The target is a DUF4274 domain-containing protein from Bacillota.

Target sequence: MDNTKYKWLQDILYEENPDIIESQIERIDNSISLHIFAGNYNWNNGFKIPNNIINNEYCDLGTALMLFYSADGYRMLEDEQGFASSNLDKWKEFLTTLYNRIINKQFKQQNIAFTPPLTKIQIFKLKKKSADISSIFLENLAGNEVEIPKL

Starting minibinder sequence: MSERVRVVLAALRRQGFYTGSIFAVSRRMENGEDIDDDLAERFEEAVDRAYRAYLRNKDEEDLEALYDALEGPRDELYDVAWEILEAREQ

All structures and binding outcomes here are computed predictions, not measurements.

## Round 1: position 89

Q: What does E to L at position 89, near the end of the binder's fourth helix, do?

A: It scores far below the starting design, which remains the working design. E89 hydrogen-bonds to the backbone of target F47 and K48 and forms a salt bridge with K90. Leucine can do neither, which may be why the variant cannot be placed confidently.

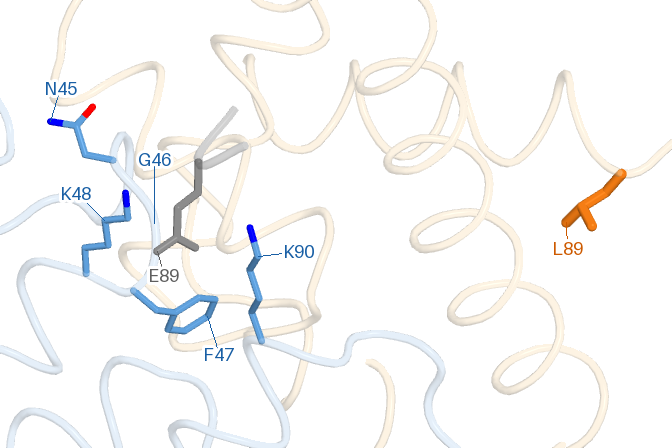
E to L at position 89, overlaid on the earlier pose near target F47, K48 and K90, with the old side chain gray, the new orange and target residues blue. Here and below, any dashes link polar atoms that lie close in one sampled model; the discussion ignores those that don't recur across predictions.

## Round 2: positions 79 and 88

Q: What about D to L at position 79 with R to N at position 88, on the same helix?

A: Predicted binding is far weaker, with no reliable pose. Binder D79 pairs with target R75, and binder R88 hydrogen-bonds to target N44. Both mutations remove a charge, and either could be responsible.

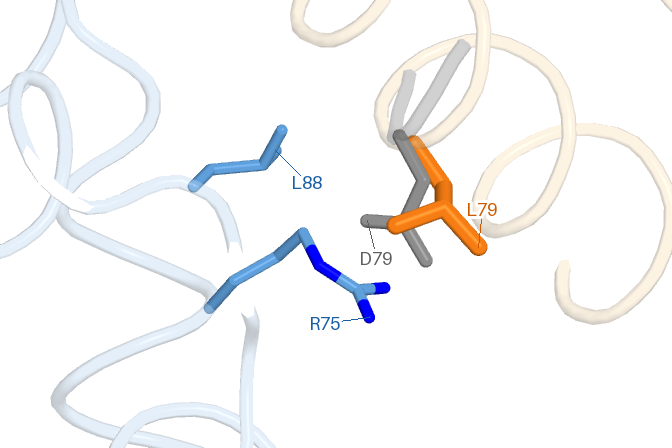
D to L at position 79, near target R75 and L88.

## Round 3: position 82

Q: How does W to R at position 82, also in helix 4, fare?

A: The calculation strongly disfavors it and finds no convincing placement. W82 nestles among target W43, F47, A71, D72 and W91. This largely aromatic patch probably suits a broad ring better than a flexible, charged chain.

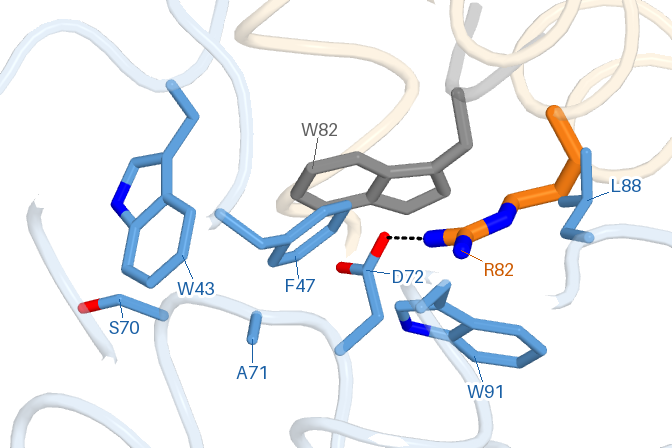
W to R at position 82, among target W43, F47 and W91.

## Round 4: positions 16 and 18

Q: In a binder loop, what follows from G to L at position 16 and Y to W at position 18?

A: The pair scores far below the working design, and its pose is uncertain. G16 grazes target P117, T119 and Q122, while Y18 rests against Y69, S70 and P117. Either larger side chain might crowd this surface.

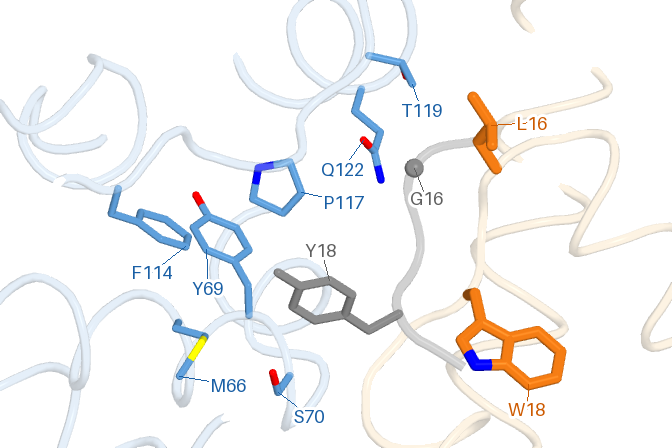
G to L at position 16 and Y to W at position 18, overlaid on the earlier pose near target Y69, S70 and P117.

## Round 5: positions 18 and 64

Q: And Y to T at position 18, with E to M at position 64 in helix 4?

A: Predicted binding is much weaker, and no dependable complex emerges. Threonine lacks the ring that meets target Y69 and P117, and methionine cannot keep the salt bridge to target K125. Either loss could matter.

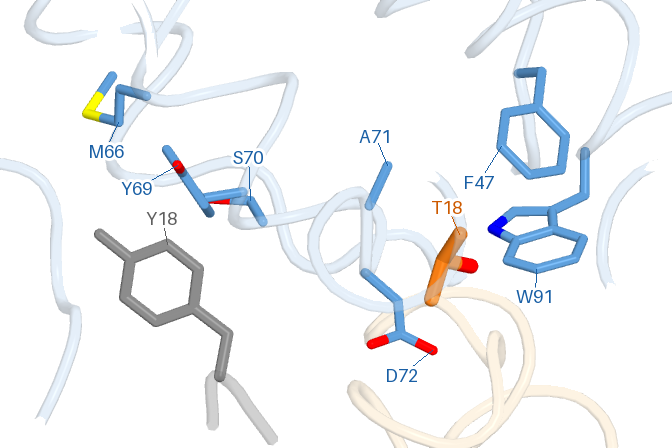
Y to T at position 18, overlaid on the earlier pose near target Y69 and S70.

## Round 6: positions 82 and 88

Q: What happens with W to A at position 82 and R to Q at position 88?

A: They are heavily disfavored, leaving the binder's placement unresolved. Alanine would leave the target's aromatic patch largely uncovered. That fits round 3, although changing the partner of target N44 may also contribute.

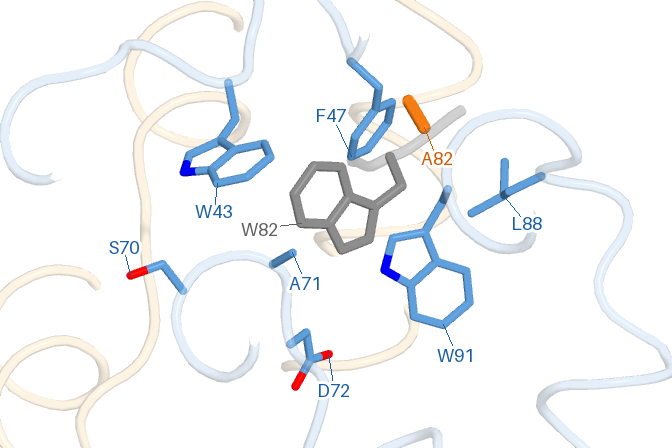
W to A at position 82, among target W43, F47 and W91.

## Round 7: position 78

Q: How does Y to F at position 78, in helix 4, compare?

A: It scores above the working design and replaces it. Y78 lies against target D72, whereas F78, lacking the hydroxyl, only brushes D72 and R75. Binder L63 also loses its packing against target I121, and binder Y67 its hydrogen bond to target E78. These contacts do not explain the gain.

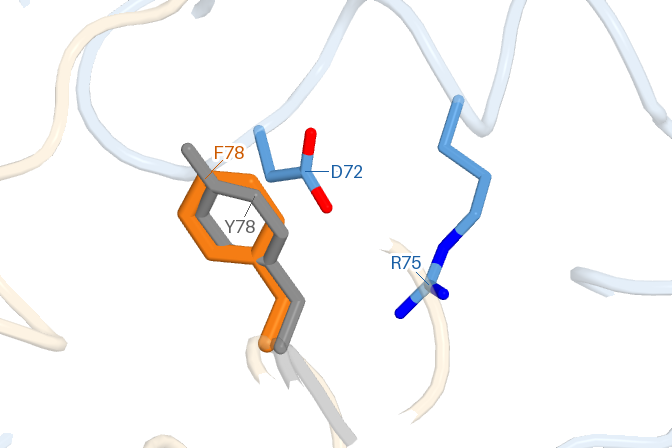
Y to F at position 78, beside target D72 and R75.

## Round 8: position 71

Q: What does reversing a charge in helix 4, E to K at position 71, bring?

A: Predicted binding is far weaker, so E71 stays. It sits near the like-charged target E78, so lysine looks attractive, yet the variant has no trustworthy pose. That one charge pair cannot account for the result.

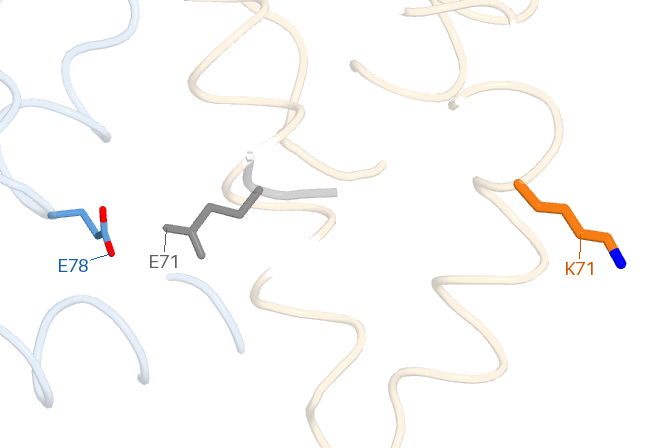
E to K at position 71, overlaid on the earlier pose near target E78.

## Round 9: positions 68 and 86

Q: How about D to E at position 68 with E to Y at position 86, both in helix 4?

A: The variant scores far below the working design and cannot be placed reliably. D68 forms a salt bridge with target K125, and E86 hydrogen-bonds to the backbone of target K90 and W91. Tyrosine is the more drastic chemical change, but neither mutation is tested alone.

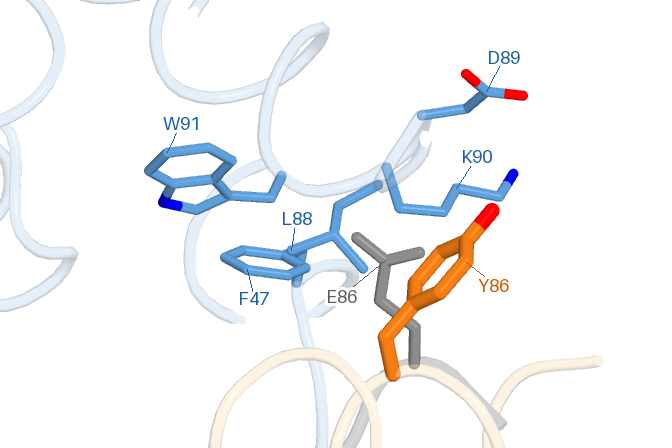
E to Y at position 86, near target F47, K90 and W91.

## Round 10: positions 16 and 75

Q: What comes of G to T at position 16 in the loop and D to W at position 75 in helix 4?

A: The calculation strongly disfavors them. T16 gains hydrogen bonds to target Q122 and the P117 backbone, and W75 spreads over target R75, E78 and D79. However, position 75 loses its salt bridge to R75, binder Y18 its packing against target Y69 and P117, and binder Y67 its packing against target I121. The losses may outweigh the gains.

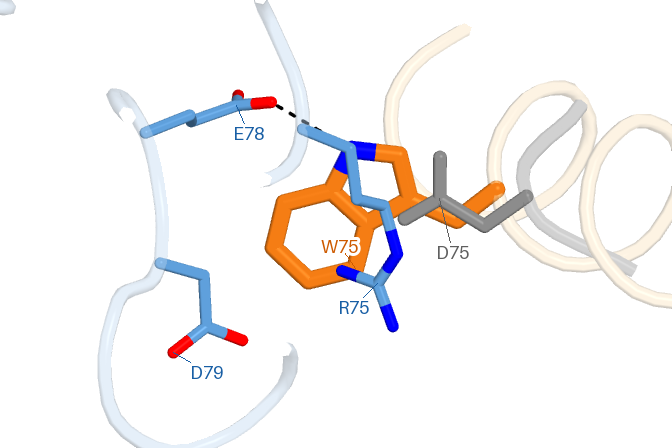
D to W at position 75, beside target R75, E78 and D79.

## Round 11: positions 20 and 64

Q: Where does G to S at position 20, in helix 2, lead when paired with E to Y at position 64?

A: Predicted binding is much weaker. Position 20 stays in faint contact, while Y64 trades the salt bridge with target K125 for packing against I121 and F124. Binder D75 also comes near the like-charged target E78, so poorer electrostatics is a possible cause.

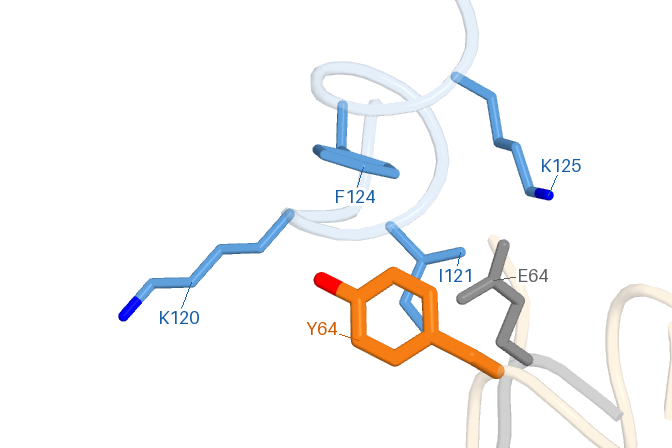
E to Y at position 64, near target I121, F124 and K125.

## Round 12: position 83

Q: What is the effect of E to V at position 83, in helix 4?

A: It scores far below the working design. Both side chains lean on target L88, and contacts are even gained elsewhere, so the interface offers no explanation. Valine's low helix propensity is one possibility.

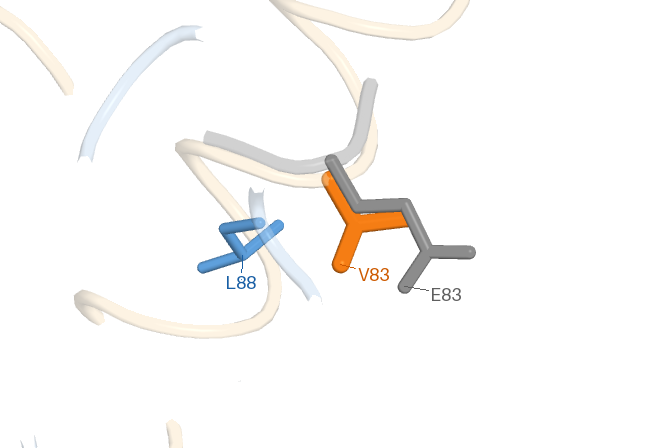
E to V at position 83, beside target L88.

## Round 13: positions 63 and 85

Q: How do L to I at position 63 and L to Y at position 85, toward opposite ends of helix 4, fare?

A: They are strongly disfavored. Position 63 still skims target I121, and position 85 still covers target W43 and N44. Binder E86 and E89, though, both lose their packing against target F47, perhaps because the bulkier tyrosine disturbs its neighbors.

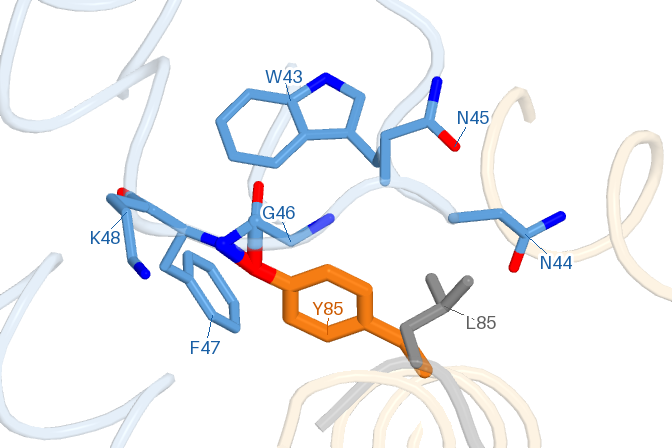
L to Y at position 85, near target W43, N44 and F47.

## Round 14: position 20

Q: What does G to S at position 20 do alone?

A: Predicted binding is essentially unchanged, and the mutation is not kept. Serine retains light contact with target N42 and W43 and just reaches S70. This points to the mutation at position 64 as the likely problem in round 11.

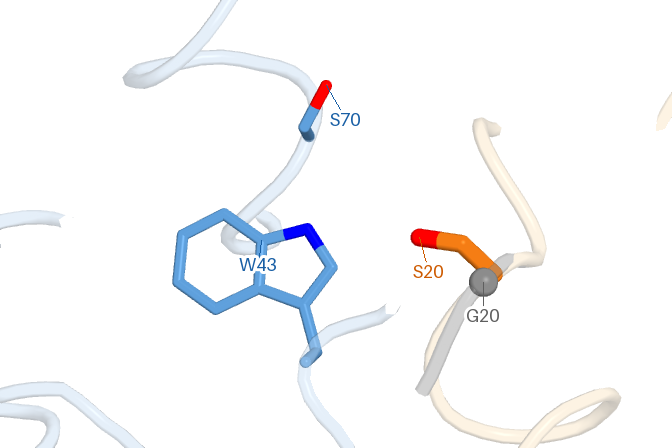
G to S at position 20, near target W43 and S70.

## Round 15: positions 20 and 63

Q: And G to S at position 20 together with L to P at position 63?

A: The calculation favors the pair, and both join the working design. S20 remains peripheral, but P63 settles against target I121, which leucine only grazes. Binder G16 and F17 engage target Q122, and binder E33 hydrogen-bonds to target N44, while some packing against target N44, D72 and F47 is lost.

Since serine alone is neutral, proline probably drives the gain, though it may need serine alongside it. Proline usually disrupts helices but can suit their first turn, and here it may adjust how helix 4 begins.

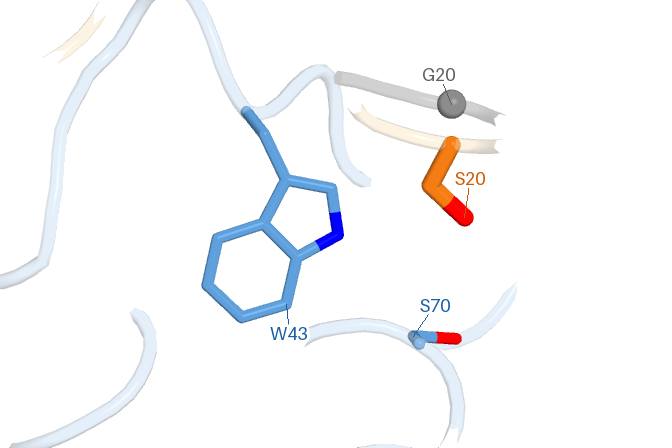
G to S at position 20, with target W43 and S70.

## Round 16: position 75

Q: What happens with D to N at position 75?

A: It scores about level with the working design, which keeps D75. The aspartate now rests against target R75 without a salt bridge. Asparagine preserves that contact and adds a backbone hydrogen bond, suggesting that the charge is dispensable at this stage.

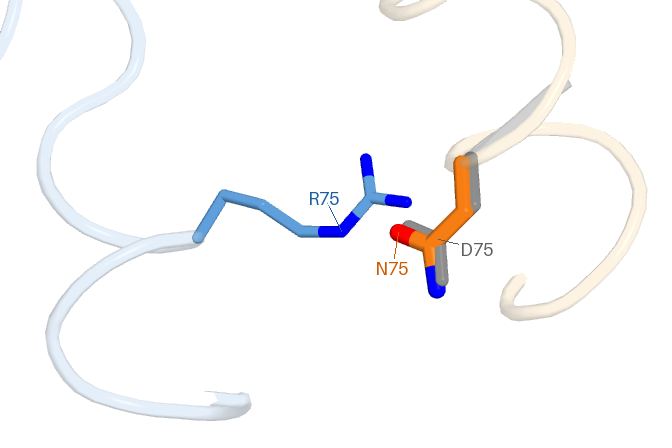
D to N at position 75, beside target R75.

## What the target wants

The best design comes from round 15 and carries Y to F at position 78, G to S at position 20 and L to P at position 63. It scores far above the start, with a confidently predicted interface.

Final sequence: MSERVRVVLAALRRQGFYTSSIFAVSRRMENGEDIDDDLAERFEEAVDRAYRAYLRNKDEEDPEALYDALEGPRDELFDVAWEILEAREQ

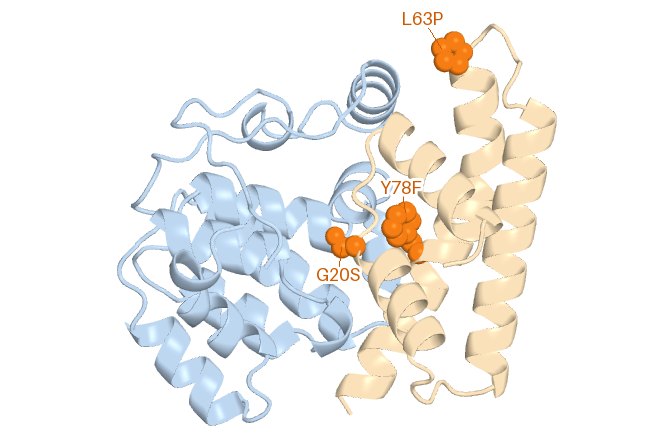
The final complex, with the target pale blue, the binder pale orange and side chains that differ from the start as orange spheres.

The predictions favor a long helix that sets tryptophan at position 82 against target W43, F47 and W91, and glutamate at position 89 against the backbone of target F47 and K48. They also prefer phenylalanine to tyrosine at position 78, and favor proline at position 63 beside target I121, tested only with serine at position 20.

Paired mutations give less certain support for keeping binder E64 and D68 facing target K125, binder D79 facing target R75, and binder E86 bonded to the target backbone. The same holds for binder L85 and R88 near target N44, and for the small G16 and aromatic Y18 in the binder's loop. Position 75 accepts aspartate or asparagine.

The predictions disfavor removing the ring at position 82, reversing the charge at position 71, and exchanging the helix's acidic residues, including E83, for hydrophobic or aromatic ones, even when new contacts appear.